A minibinder against the small subunit of exodeoxyribonuclease VII

The site posed a problem of mixed chemistry: a helical surface of isoleucine, leucine and phenylalanine side chains, bordered by acids and lysines. A binder had to cover the nonpolar part while leaving those charges either paired or in water. The target was an archaeal exodeoxyribonuclease VII small subunit, and the binder was an 87-residue helical minibinder.

Target sequence: MMTMNDKRYTDNIHRIEEIISQLDAGKLPPEEAKKLFGTAKNLIEECEAILNSYSGIIEEMSFVSAGT

Starting binder: MSRKERVLERLREYEARRAARLAANAGANFAGESRLARLKRRLREAADRRLDRAAERLEREVVPSPETLTDQEAADDVIEALEELEQ

Backbone model:
Amino acid sequence: MMTMNDKRYTDNIHRIEEIISQLDAGKLPPEEAKKLFGTAKNLIEECEAILNSYSGIIEEMSFVSAGT
Amino acid sequence: MSRKERVLERLREYEARRAARLAANAGANFAGESRLARLKRRLREAADRRLDRAAERLEREVVPSPETLTDQEAADDVIEALEELEQ
């Protein structure tokens, strides 16, 4: 079963891809494009935070497995 | 299987999926680049294209239109934000 963070990461990736596709189409009014750029930036930041939290967990789990 | 062992197994599976995503993306975007890094590059490229179009309009316009200035500002803002994330 996918964890809450795994689902959030996957959903964010899909949303970023959709936003990029809309921006690549070149049809958006300027204010709408600005909002989508901001949204995509926020989603990327969240994805990086999720990945960074996994890296910390892996380090802790490796330490704990050695120590029980 | 203990709870600790199941947590470690799930984390190993996550790392394997991450590694597979990196491998799947490597051929088009440079070896080792994550899918997230590729999406950041694609977003930057979309912003650059809008900026280029805005610049072309500014060269033709005697008085810059509000729409052209908004496009320039939006694209510049995104590029700056992406550069901050690269730190």

All structures were computer models, and every effect on binding was predicted from them rather than measured.

In the starting model, binder helix 2 laid Leu36, Leu39, Leu43 and Ala47 along a nonpolar strip that included target Ile13, Ile20, Phe37 and Ile44. Binder Arg35, Lys40 and Arg49 paired with target Glu17, Glu48 and Asp24, respectively. Helix 3 ran alongside, from target Pro30 to Glu45.

The first mutant changed binder Lys4 to Arg, and the predicted verdict was an equivalent binder. Position 4 lay in helix 1, where neither side chain kept in touch with the target, and the replacement preserved the positive charge. The starting design remained the running best.

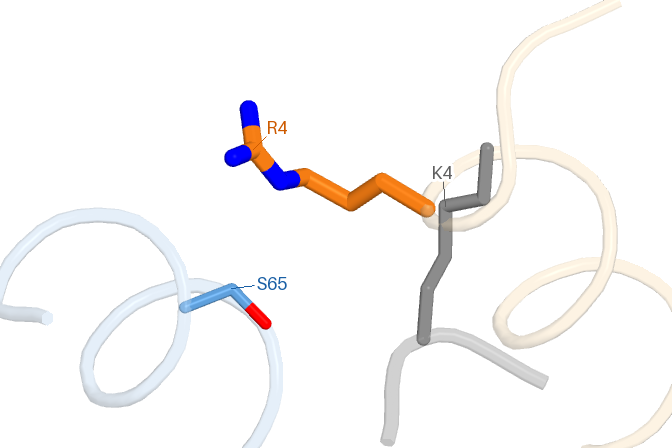
Binder Lys4 to Arg with target Ser65, the old binder overlaid on the new pose; the old side chain is gray, the new one orange and the target blue. Here and below, any dashes link polar atoms that lie close in one sampled model; the text counts only contacts that most of the models share.

With binder Arg50 changed to Val, the mutant was expected to bind about as well as the running best and was not kept. This helix 2 arginine had hydrogen-bonded to the backbone of target Leu28 and rested against Ala33 and Phe37, whereas valine reached only Ala33. The binder shifted, bringing its Ala46 onto target Leu23 while helix 3 traded some contacts for others. The gains and losses may have cancelled.

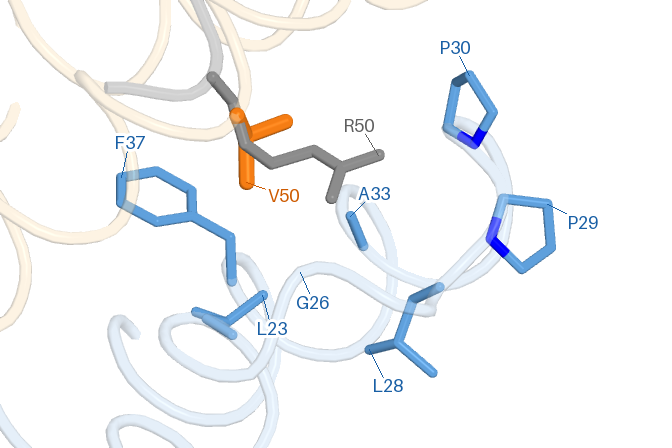
Binder Arg50 to Val, with target residues including Leu23, Leu28, Ala33 and Phe37.

For binder Gln72 to Met, computed binding improved relative to the running best. Neither residue at this helix 3 position held a lasting contact with the target. Nearby, however, binder Glu67 now met target Pro30, and binder Thr70 met target Lys34. The benefit was probably indirect, perhaps a small change in how the helix sat. Met72 was carried forward.

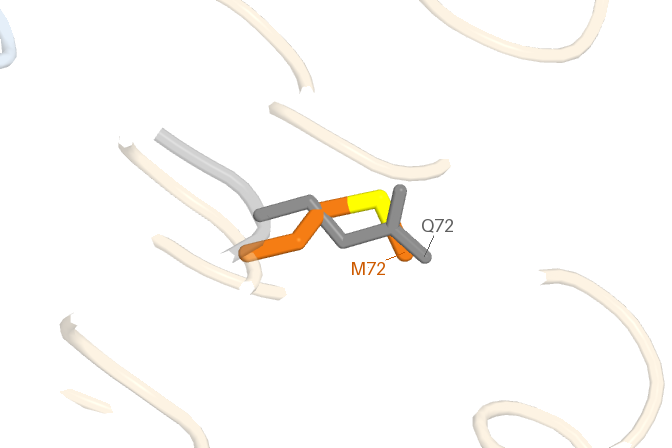
Binder Gln72 to Met, with no target residue near enough to draw.

The binder variant Ala47 to Lys showed a large loss in predicted affinity. Both side chains lay against target Phe37 from helix 2, but binder Thr70 parted from target Lys34 and binder Leu85 from target Glu45. A long, charged side chain probably fitted poorly where a methyl group had faced the aromatic ring.

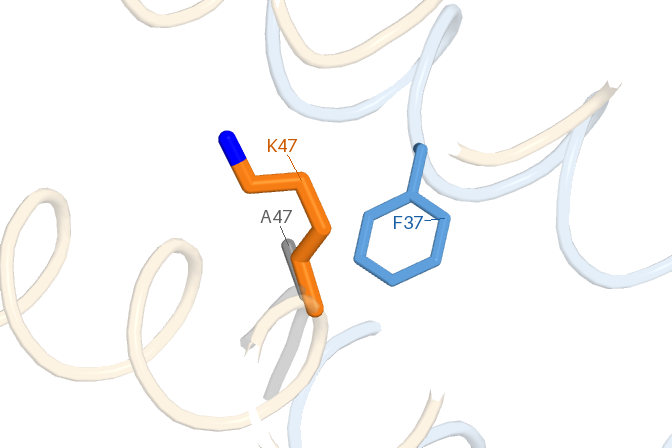
Binder Ala47 to Lys beside target Phe37.

With binder Arg50 to Ala applied, modelled binding was reduced. Alanine gave up the hydrogen bond to target Leu28 and the packing against Ala33 and Phe37, making no persistent contact of its own. Helix 3 contacts rearranged, including a new salt bridge from binder Asp77 to target Lys34, but this apparently did not compensate. Since valine had been tolerated without the hydrogen bond, the lost packing seemed the likelier cause.

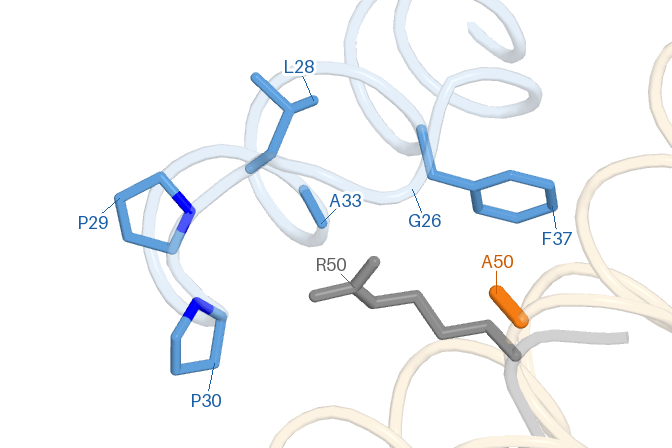
Binder Arg50 to Ala, with target residues including Leu28, Ala33 and Phe37.

The next mutant took binder Arg42 to Val, and the prediction was an impaired binder. In the running best, this helix 2 arginine lay against target Ile20 and formed a salt bridge with Asp24. Valine kept the nonpolar contact but could not pair with the acid, which may explain the decline.

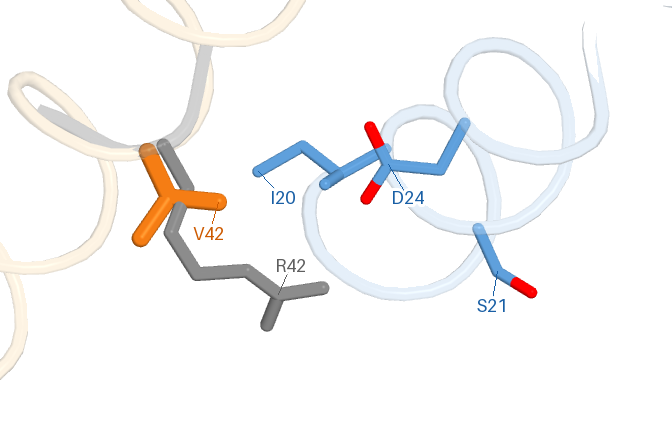
Binder Arg42 to Val with target Ile20, Ser21 and Asp24.

With binder Lys40 changed to Leu, the design was expected to bind worse. The lysine had served a double purpose on helix 2, with its hydrocarbon stem against target Ile44 and its amine paired with Glu48. Leucine retained only the Ile44 contact. A more hydrophobic side chain seemed a poor exchange for the salt bridge at this edge of the site.

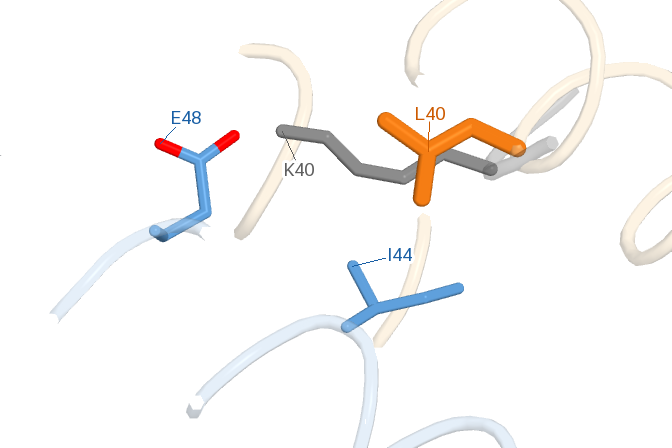
Binder Lys40 to Leu with target Ile44 and Glu48.

For binder Leu39 to Trp, computed binding was greatly weakened relative to the running best. Tryptophan touched the same target residues as leucine had, namely Ile13, Ile16, Glu17 and Ile20. One turn away on helix 2, binder Arg35 lost its salt bridge to target Glu17. The indole probably crowded a patch that leucine already filled.

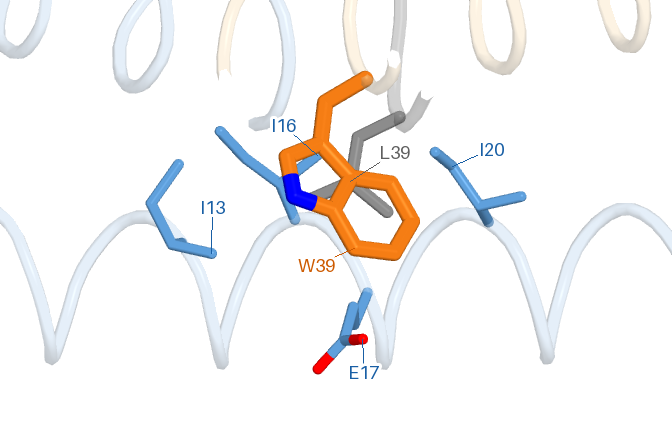
Binder Leu39 to Trp with target Ile13, Ile16, Glu17 and Ile20.

The binder variant Ala81 to Arg gave essentially no change in predicted affinity. Arginine kept this helix 3 position against target Lys41 but brought a positive charge close to it. Both side chains are flexible, and water may have softened the repulsion. The running best still carried Met72 as its only replacement.

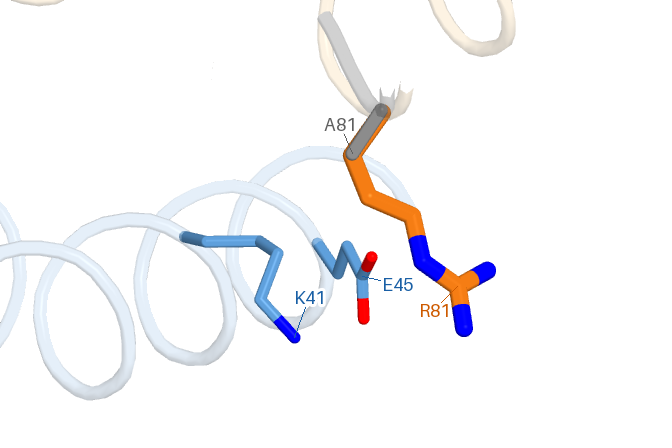
Binder Ala81 to Arg with target Lys41 and Glu45.

With binder Arg50 to Asn applied, modelled binding was greatly enhanced. Asparagine let go of the target's Leu28 backbone and Ala33 but stayed against Phe37. Binder Ala46 joined it on that ring, while binder Asp77 formed a salt bridge with target Lys34 and binder Val78 settled against the same lysine. Binder Glu67 and Thr70 withdrew from target Pro30.

A compact side chain that still reached Phe37, as neither valine nor alanine had, may have let both helices seat better. The Asp77 salt bridge was unlikely to be the whole explanation, because it had also appeared with alanine. Asn50 joined Met72 in the running best.

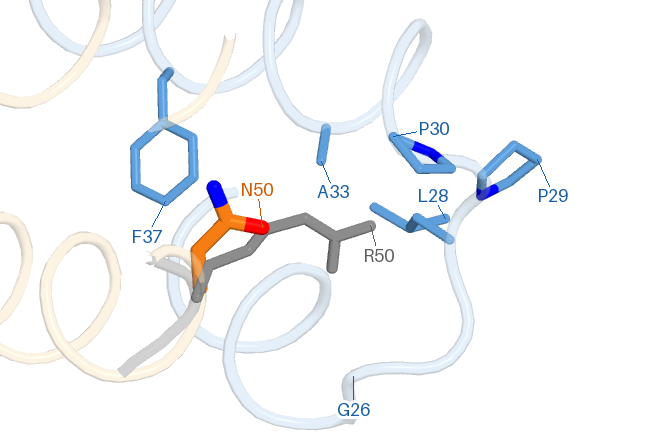
Binder Arg50 to Asn, with target residues including Leu28, Ala33 and Phe37.

For the mutant taking binder Ala47 to Trp, the predicted verdict was a severely impaired binder. Alanine had faced target Phe37, but tryptophan lay against Ala33 instead, and binder Ala46 and Asn50 also left the ring, moving to target Leu23. The bulky indole appeared to push this part of helix 2 off Phe37.

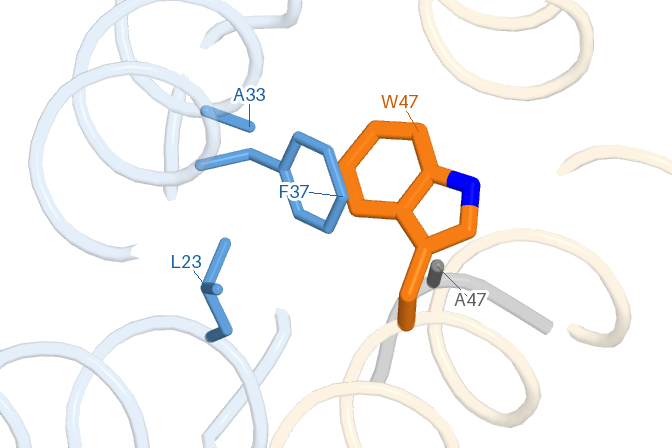
Binder Ala47 to Trp with target Leu23, Ala33 and Phe37.

With binder Leu11 changed to Ile, the design was expected to bind less well. Neither residue at this helix 1 position engaged the target consistently, and the contacts did not explain the result. One possibility was that the beta-branched isoleucine suited the binder's own helix less well.

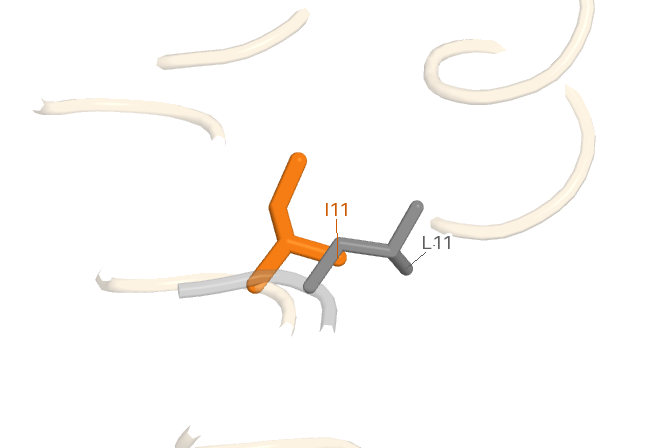
Binder Leu11 to Ile, with no target residue close enough to show.

For binder Asp77 to Thr, computed binding fell far below that of the running best. The helix 3 aspartate had paired with target Lys34, while the neutral threonine leaned on Lys41 instead. Binder Val78 also lost target Lys34, and binder Leu85 lost target Ile44. Despite new contacts elsewhere, including at target Pro30, the result suggested that the charge pair helped hold helix 3 in position.

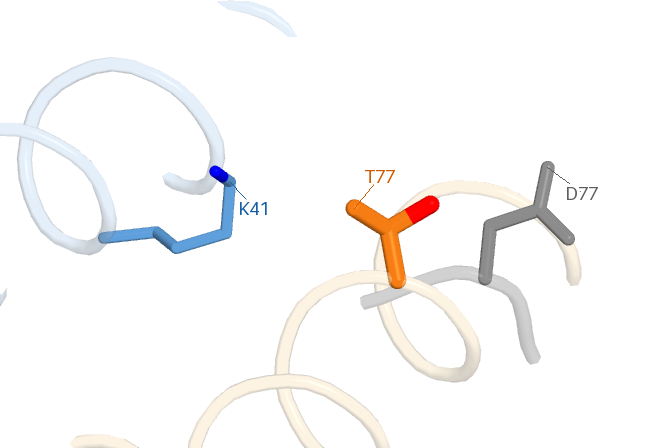
Binder Asp77 to Thr with target Lys41, the old binder overlaid on the new pose.

The binder variant Leu36 to Phe brought a large loss in predicted affinity. From helix 2, leucine had contacted target Ile44, Cys47 and Glu48. Phenylalanine kept these and added Ile13 and Leu51, so the local contacts alone did not account for the loss. Farther along, binder Ala46 left target Phe37, hinting that the larger ring disturbed the seating of the helix.

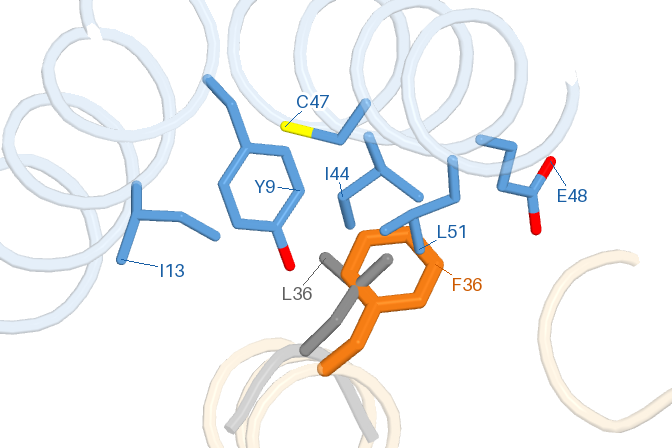
Binder Leu36 to Phe with target Tyr9, Ile13, Ile44, Cys47, Glu48 and Leu51.

With binder Arg42 to Trp applied, modelled binding was sharply reduced. In the current running best, the arginine touched only target Ile20. Tryptophan kept that contact, reached Glu17 and hydrogen-bonded to Asp24, but binder Ala46 moved from target Phe37 to Asp24 and binder Leu85 lost target Ile44. Both valine and tryptophan had removed a positive charge near target acids, which may have been a shared cost even without a persistent salt bridge.

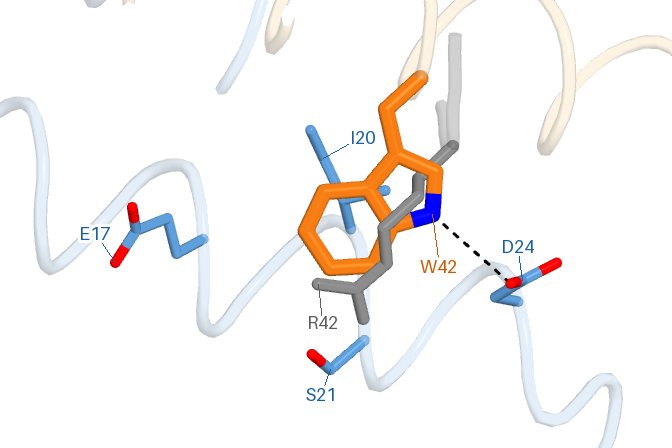
Binder Arg42 to Trp with target Glu17, Ile20, Ser21 and Asp24.

Another mutant changed binder Val78 to Met, and the prediction was a much poorer binder. Valine had sat against target Lys34 and Phe37 from helix 3, whereas methionine only grazed those residues and Ala33. Binder Ala46 and Asn50 both lost the Phe37 ring. The longer side chain seemed unable to reproduce the compact fit of valine.

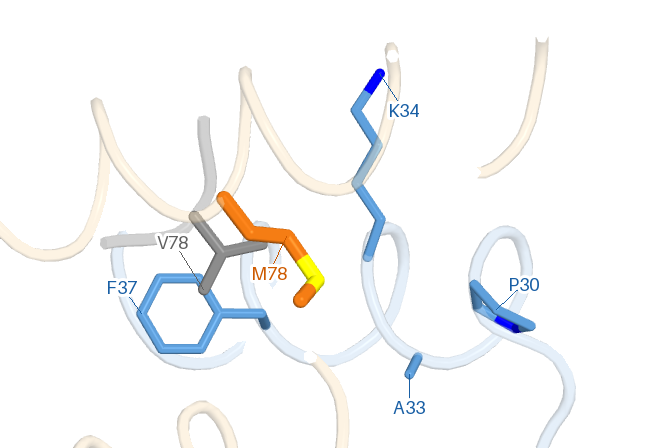
Binder Val78 to Met with target Pro30, Ala33, Lys34 and Phe37.

With binder Ala47 changed to Leu, the design was expected to bind far worse. Leucine kept target Phe37 and added Leu23, but the binder moved. Its Ala46 and Asn50 left Phe37, its Arg35 lost the salt bridge to target Glu17, and its Asp71 approached the like-charged target Glu31. Lysine, tryptophan and leucine differ widely in chemistry, so size was the likeliest common problem at position 47.

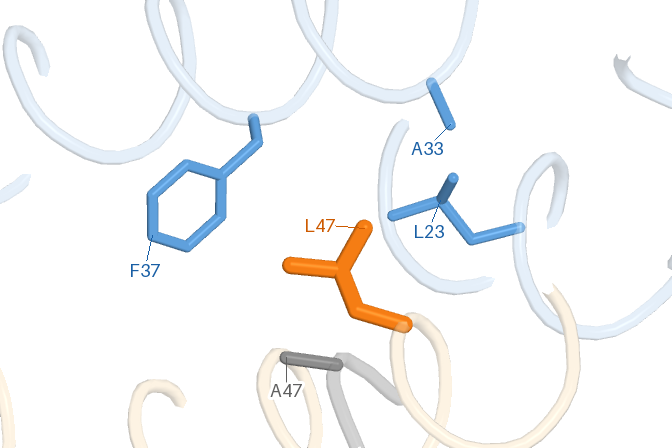
Binder Ala47 to Leu with target Leu23, Ala33 and Phe37.

The best design overall carried Gln72 to Met and Arg50 to Asn. It was predicted to bind far better than the starting design, and its interface was modelled with confidence.

Final binder: MSRKERVLERLREYEARRAARLAANAGANFAGESRLARLKRRLREAADRNLDRAAERLEREVVPSPETLTDMEAADDVIEALEELEQ

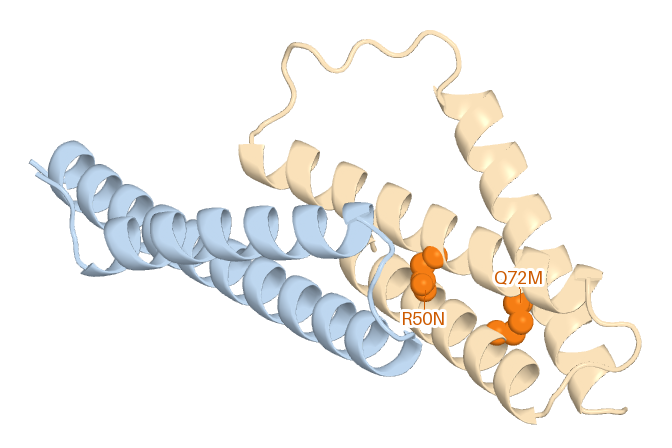
The final complex, with the target pale blue, the binder pale orange and the side chains that differ from the start as orange spheres.

Taken together, the predictions favored a close fit of modestly sized side chains along the target's nonpolar strip. On binder helix 2, that meant Leu36 against target Ile44 and Leu39 against target Ile13 and Ile16, with the unvaried Leu43 spanning target Ile20 and Phe37. Around Phe37 they favored a very small residue at binder position 47, asparagine at 50 and valine at 78, with Ala46 also meeting the ring. Methionine was preferred to glutamine at binder position 72, apparently for indirect reasons.

At the edges, the predictions favored complementary charge: binder Lys40 for target Glu48, binder Arg42 near target Asp24, and binder Asp77 for target Lys34. Binder Arg35 and Arg49 supplied further salt bridges but were never varied. The models argued against removing the tested charges, placing aromatics at 36 or 39, enlarging 47 or 78, trimming 50 to alanine, or assuming that a noncontacting residue such as Leu11 was free to change. Larger side chains often touched more of the target yet lowered predicted affinity, frequently while their neighbors lost hold of Phe37.